# Substitutions in a nanobody against a bacterial cyclophilin-like fold protein

The target is a bacterial cyclophilin-like fold protein, or possibly one domain of it: MPDTVRLSIDYQTFEIALYDNATTRAMCAALPQTIAMTRWGGEYYGSFSTRIAVDSDRRSDFQPGEVALWPAGNAFCIFFGPTPVSTGETPRMASPGVAIGKIAGDIEALHEMDDDIVATLSK

The starting nanobody, numbered sequentially along its chain, is: QVKLEESGGGLVQAGGSLRLSCAASERNRSIRTMAWFRQAPGAEREFVAVIEWHIGFTYYADSVKGRFTISRDNAKVTVYLQMNNLKREDTAVYFCAVSLQPGLAFREDEYDYWGQGTQVTVSS

Backbone model:
Amino acid sequence: MPDTVRLSIDYQTFEIALYDNATTRAMCAALPQTIAMTRWGGEYYGSFSTRIAVDSDRRSDFQPGEVALWPAGNAFCIFFGPTPVSTGETPRMASPGVAIGKIAGDIEALHEMDDDIVATLSK
Amino acid sequence: QVKLEESGGGLVQAGGSLRLSCAASERNRSIRTMAWFRQAPGAEREFVAVIEWHIGFTYYADSVKGRFTISRDNAKVTVYLQMNNLKREDTAVYFCAVSLQPGLAFREDEYDYWGQGTQVTVSS
């Protein structure tokens, strides 16, 4: 399993530093993935094209720049700010999910992107 | 200016099924989210299910998960709620709601337009 994966959105590219768990390993085995995503407050989400195994270690609260699996929708999630279910200033997922990794470096571009995007995850 | 027409409510025995429909009477390409809420007598209106219109993403309240299915017909701008294995606790007026904001919305103050409601009554 690689230490990082590439996230491409339009003309922007990001590197995601991966955590090591069953979900990240399953995601990497299913790459590349092209995911139609839509904005939800400080989050983008969209379904993986294949079912991704759900690790047992789950949480609802995330940090800006973290990416995750939302099992309820088999969804890839990109957090960059509070979501409609956040209780404070940090991202919160609609129900417990699995952390996949964190974008290395600057995420400011995410705040300025369209409501609907197409993301590509690749090794 | 979105008009919502709900149908499909009625009386059904516990364990039975109903299918609710909600049609937007005008095509509106600004519709992003359609949802069902319900209100039992003496209770606050509660979220049931939602579908995000563009990517088809769905989410359900825990109390209905596995029993209810929300789906859509893009051409008719219509959302459906298939309710299986109905319980007496599902008795309520069911409301269709539309949001023009992207993403999933779980609170009623996030919805811009509402239908008049359709009664679902589950008997023993």

All structures and binding effects described here come from computation rather than measurement.

## Round 1: F57R and P102S

How does the nanobody fare with F57R in CDR2 and P102S in CDR3? It ranks worse than the start, which remains the working design. Neither version is placed reliably on the target, so contacts cannot explain the difference.

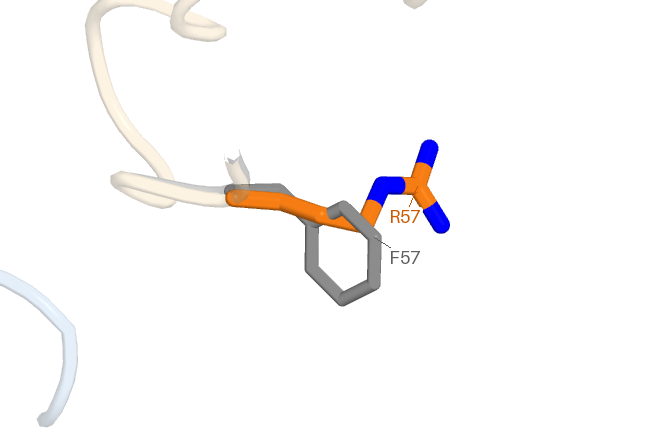
F57R is shown with the old binder laid onto the new pose, the old side chain gray and the new orange; target residues, blue in close-ups, are too distant to appear. These views use one predicted model apiece and draw its polar contacts as dashes; the discussion ignores those that don't recur across predictions.

## Round 2: F57R and L104F

What if F57R is paired with L104F in CDR3? This pair underperforms the start in silico. One loop trades a ring for a positive charge while the other gains a ring, but without a dependable pose neither change can be tied to a contact.

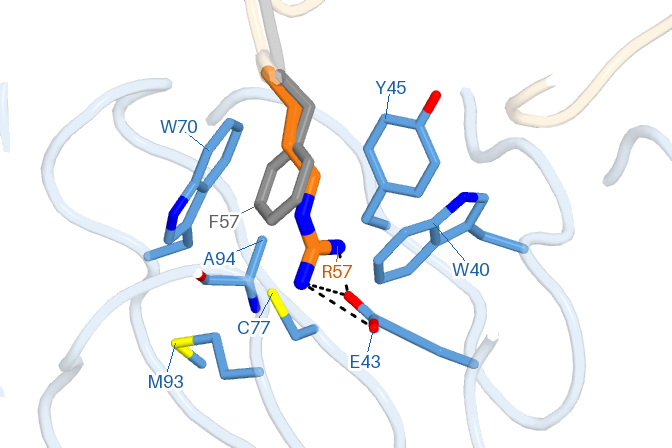
F57R appears near target W40, E43, Y45 and W70, with the old binder laid onto the new pose.

## Round 3: R32H and I55N

Do R32H in CDR1 and I55N in CDR2 help or hurt? Together they are expected to hurt. Histidine is less often charged than arginine, and asparagine is more polar than isoleucine, but the placement is too uncertain to show which matters.

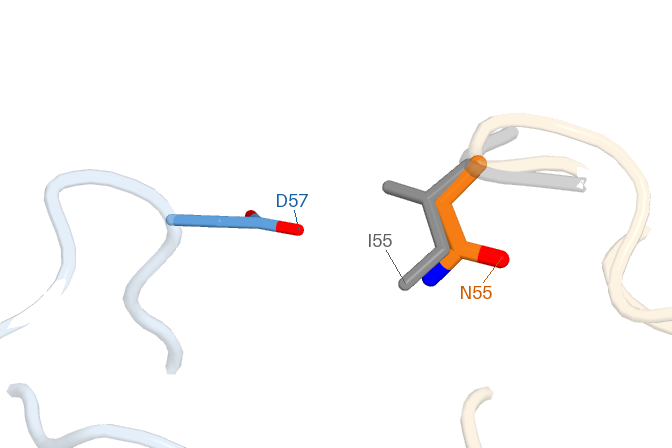
I55N is shown with target D57, the old binder overlaid on the new pose.

## Round 4: R107S

What comes of R107S, which removes a positive charge from CDR3? The variant ranks worse than the start. There is again no trustworthy interface from which to read a cause.

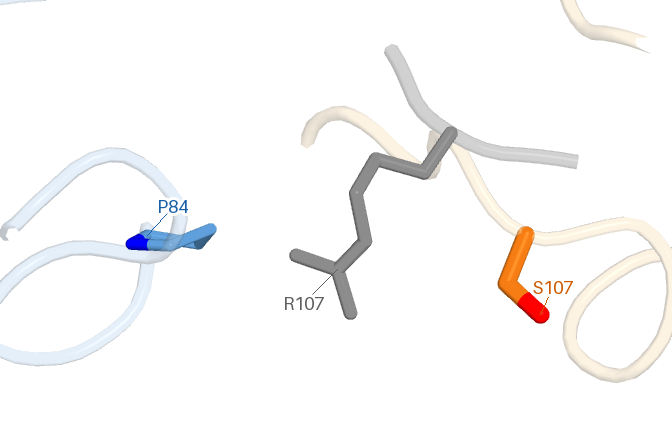
R107S is shown beside target P84.

## Round 5: E52Y and F106D

How do E52Y in CDR2 and F106D in CDR3 affect the design? Predicted affinity is lower. An acid becomes aromatic and an aromatic residue becomes acidic, but the pose stays unresolved and offers no explanation.

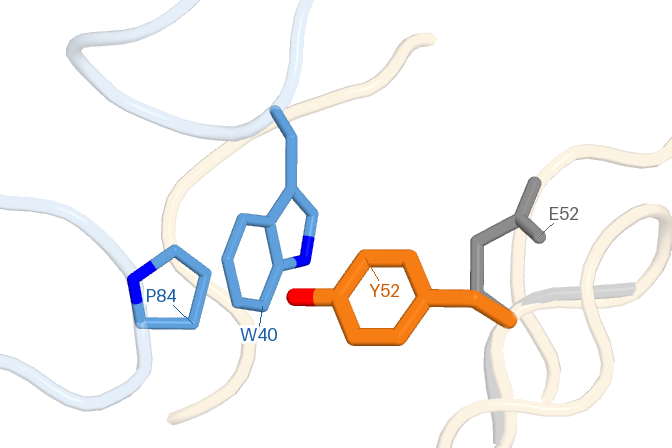
E52Y appears with target W40 and P84, the old binder overlaid on the new pose.

## Round 6: L104M and D109E

What happens with L104M and D109E, both in CDR3? The modelled interface improves, and both enter the working design. A reliable pose now emerges, in which binder M104 forms backbone hydrogen bonds to target W40 and Y45 and rests against W40, Y45 and W70. Binder E109 has no consistent contact.

Flexible, unbranched methionine may fit among these rings more readily than leucine. That points toward L104M, although the paired substitutions cannot be credited separately.

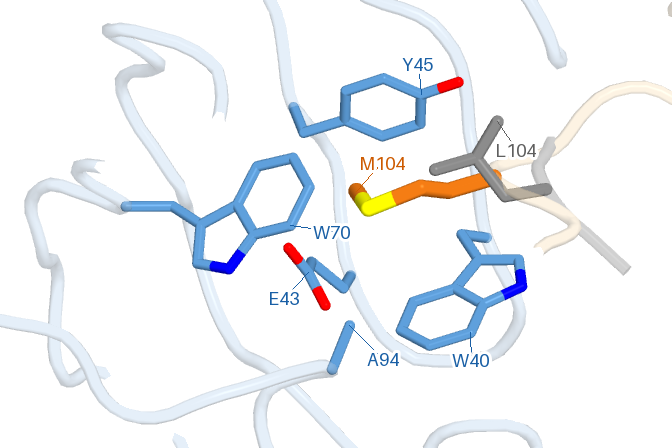
L104M is shown among target W40, E43, Y45, W70 and A94.

## Round 7: F57R

How does F57R fare alone in the new working design? It ranks far worse. Binder F57 lies against target Y45, W70 and G73, and with arginine the nanobody loses its well-defined placement. A charged group that is costly to strip of water probably suits this aromatic patch less well than a neutral ring.

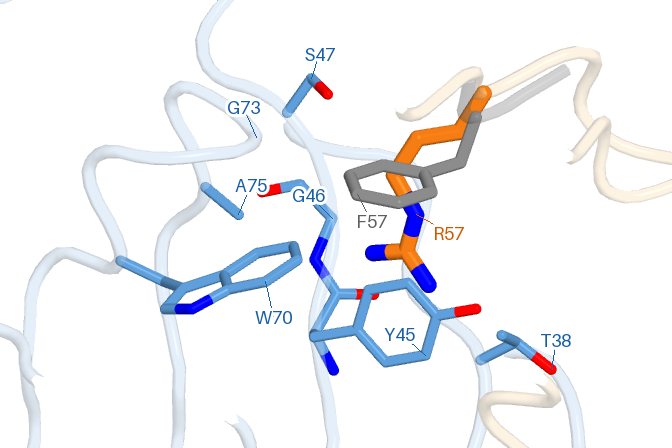
F57R is laid onto the earlier pose near target Y45, W70 and G73.

## Round 8: F106S

What does F106S in CDR3 do? Predicted affinity is much lower. Binder F106 sits against target A94, whereas the serine variant has no dependable pose. Small, polar serine likely cannot supply the nonpolar surface that the ring provides.

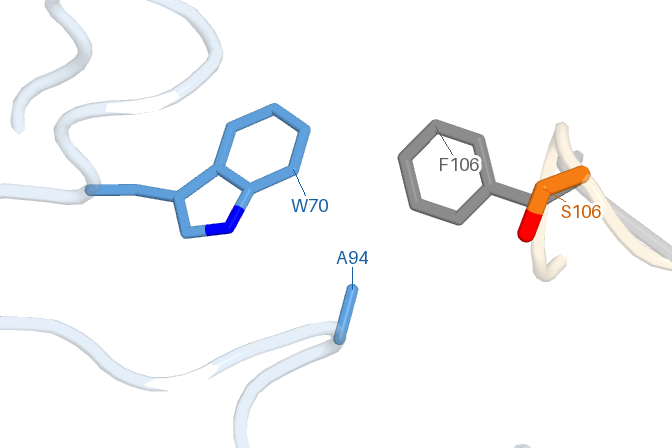
F106S is overlaid on the earlier pose beside target W70 and A94.

## Round 9: Y59K and E110L

Where do Y59K in CDR2 and E110L in CDR3 leave the design? The modelled interface deteriorates sharply. Beforehand, binder Y59 leans on target W70 and A72, while binder E110 only grazes target W40 and P84. Afterward, the placement is uncertain. Losing the tyrosine's packing is the more plausible cause, but neither substitution is tested alone.

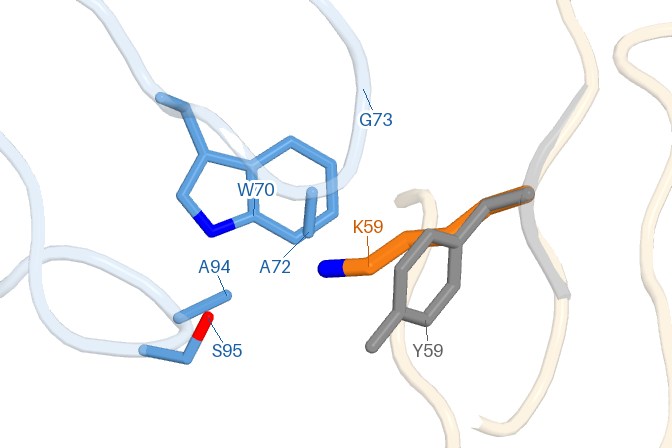
Y59K is laid onto the earlier pose near target W70, A72 and A94.

## Round 10: I55Y and Y59H

What is the effect of I55Y with Y59H, both in CDR2? They are expected to hurt badly. Binder I55 contacts target A36, M37 and T38, binder Y59 meets target W70 and A72, and the variant has no reliable pose. Tyrosine may crowd position 55, or the smaller, more polar histidine may cover W70 poorly.

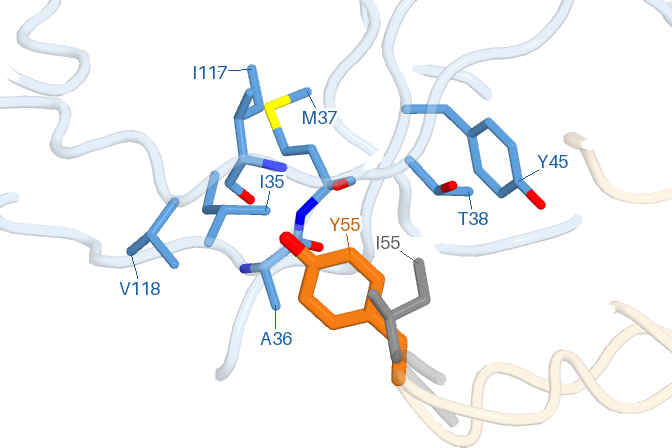
I55Y is overlaid on the earlier pose beside target A36, M37, T38 and Y45.

## Round 11: R32K

How does R32K, which keeps the positive charge in CDR1, compare? It underperforms in silico by a wide margin. Binder R32 hydrogen-bonds to target T38 and forms a salt bridge with target D116, but the lysine variant cannot be placed with confidence. Charge alone seems insufficient, perhaps because lysine lacks arginine's reach and its broad, flat hydrogen-bonding group.

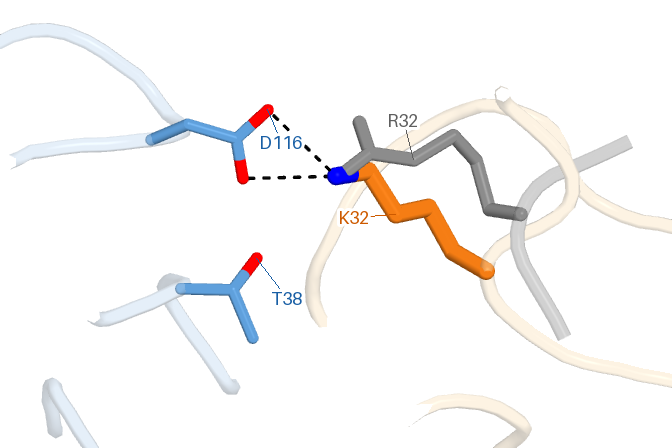
R32K is shown with target T38 and D116.

## Round 12: E52Y

What does E52Y do by itself? The variant ranks far worse. Binder E52 rests on target T38 and lies near the like charge of target D116, so removing the acid could in principle relieve repulsion. Yet no clear pose survives with tyrosine. Its ring may be too bulky here, though the contacts do not settle the cause.

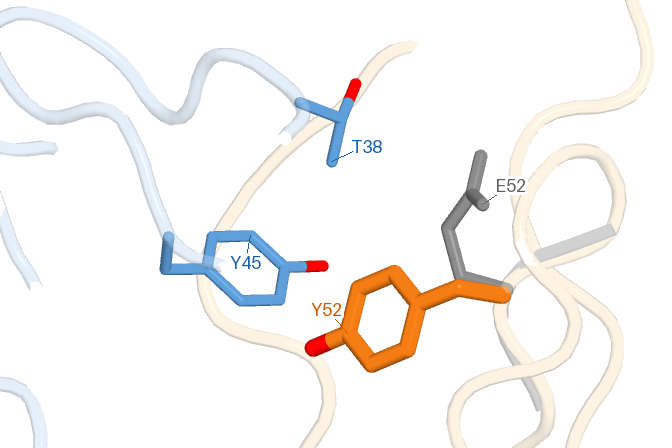
E52Y is laid onto the earlier pose near target T38 and Y45.

## Round 13: H54S and F57Y

How does the design respond to H54S and F57Y in CDR2? Predicted affinity is much higher, and both are carried forward. Binder H54 hydrogen-bonds to target D116, whereas S54 only brushes target Y45. Binder F57 contacts target Y45, W70 and G73, whereas Y57 nestles among W40, E43, Y45, W70, M93 and A94 and hydrogen-bonds to E43.

The pose also shifts. Binder E52 gains packing and a hydrogen bond with target Y45, and binder I55 leaves target A36, M37 and T38 for Y45. Tyrosine plausibly suits position 57 because it keeps a ring among the aromatics while offering a hydroxyl to E43. However, the smaller S54 may be what permits the shift, so the gain belongs to the pair.

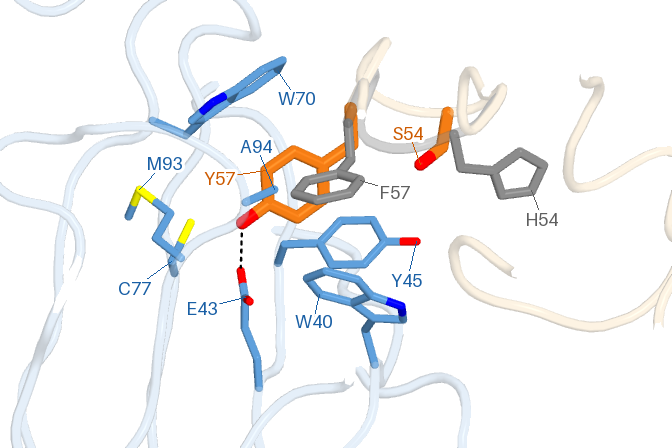
F57Y and H54S appear with target W40, E43, Y45 and W70, the old binder laid onto the new pose.

## Round 14: Y57R

What follows from Y57R in this working design? The modelled interface deteriorates severely. Binder Y57 combines aromatic packing with its hydrogen bond to target E43, and arginine leaves the pose uncertain. Although arginine could in principle pair with E43, this result and round 7 suggest that the site prefers a ring.

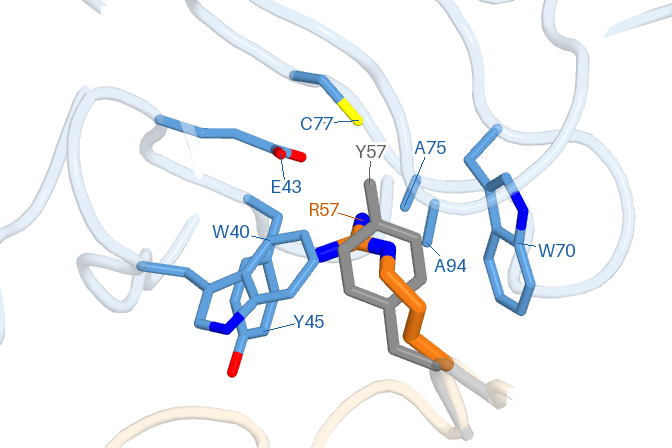
Y57R is overlaid on the earlier pose among target W40, E43, Y45 and W70.

## Round 15: A105S

Does A105S, which adds a hydroxyl in CDR3, change the ranking? It ranks far worse. Neither alanine nor serine touches the target consistently, and elsewhere binder I55 loses its contact with target A75. These contacts do not explain so large a drop, though an effect on loop shape is possible.

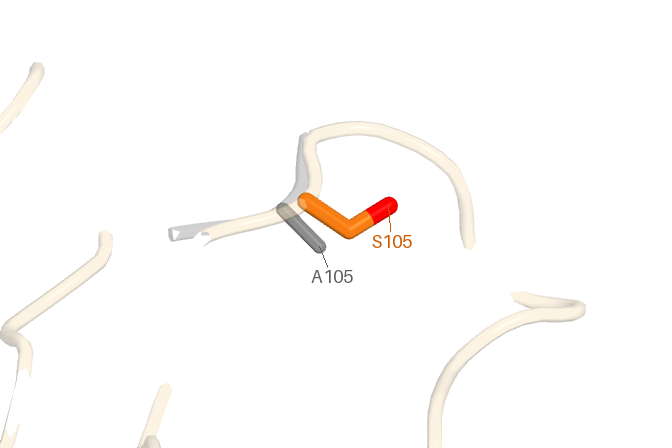
A105S is shown with no target residue near enough to draw.

## Round 16: F106L

What comes of F106L in CDR3? It outperforms the working design in silico and is kept. In the shifted pose, binder F106 lies against target P84 and V85, while L106 retains only P84. Binder R32 also loses its hydrogen bond to target T38, and binder I55 its contact with target A75.

These losses do not account for the gain. Read alongside round 8, the result suggests that position 106 needs nonpolar bulk but not necessarily a ring.

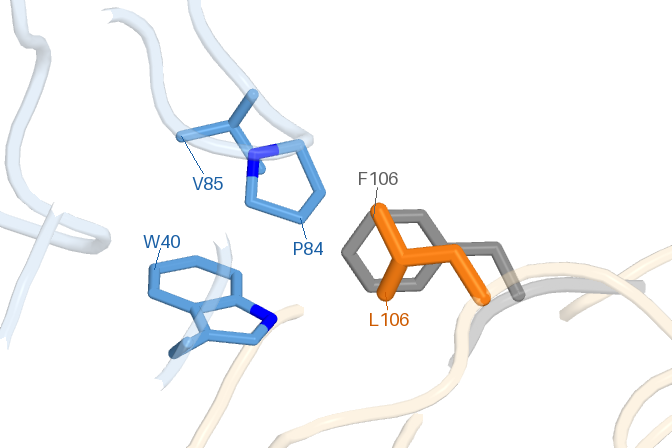
F106L is shown beside target W40, P84 and V85.

## The design with H54S, F57Y, L104M, F106L and D109E

The best design overall ranks far better than the start and has a confidently predicted interface: QVKLEESGGGLVQAGGSLRLSCAASERNRSIRTMAWFRQAPGAEREFVAVIEWSIGYTYYADSVKGRFTISRDNAKVTVYLQMNNLKREDTAVYFCAVSLQPGMALREEEYDYWGQGTQVTVSS

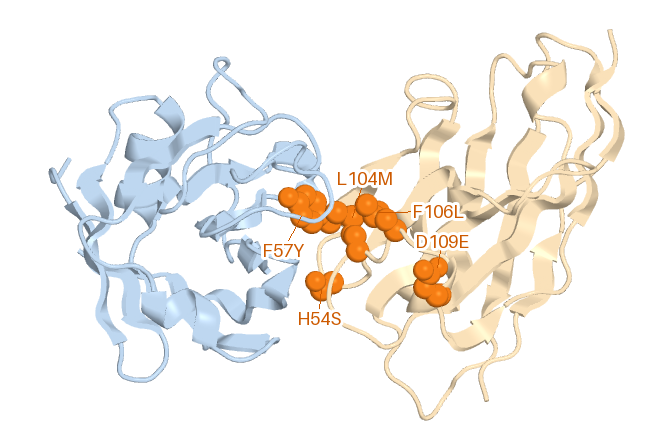
The whole final complex is shown with the target pale blue, the binder pale orange and side chains that differ from the start as orange spheres.

## What this target wants from a binder

The predictions favor covering the target's aromatic W40, Y45 and W70. Tyrosine at binder position 57 packs against this cluster and hydrogen-bonds to target E43, while methionine at 104 meets W40 through packing and a backbone hydrogen bond. Each arrives with a partner, S54 or E109 respectively, whose share is unknown. Binder E52 adds a hydrogen bond to target Y45, and aliphatic binder I55 covers target Y45, G46, S47 and W70.

Around this core, the favored binder has arginine at 32 for a salt bridge with target D116, tyrosine at 59 against target V85 and A94, proline at 102 against target D115, and leucine at 106 against target P84.

In the backgrounds tried, the predictions disfavor arginine at binder position 57, lysine at 32, tyrosine at 52, and serine at 105, 106 or 107. Replacements at 55, 59 and 102 also fare poorly, though they are tested only in pairs. Overall, the models favor neutral rings and nonpolar side chains on the aromatic cluster, supported by well-placed polar contacts.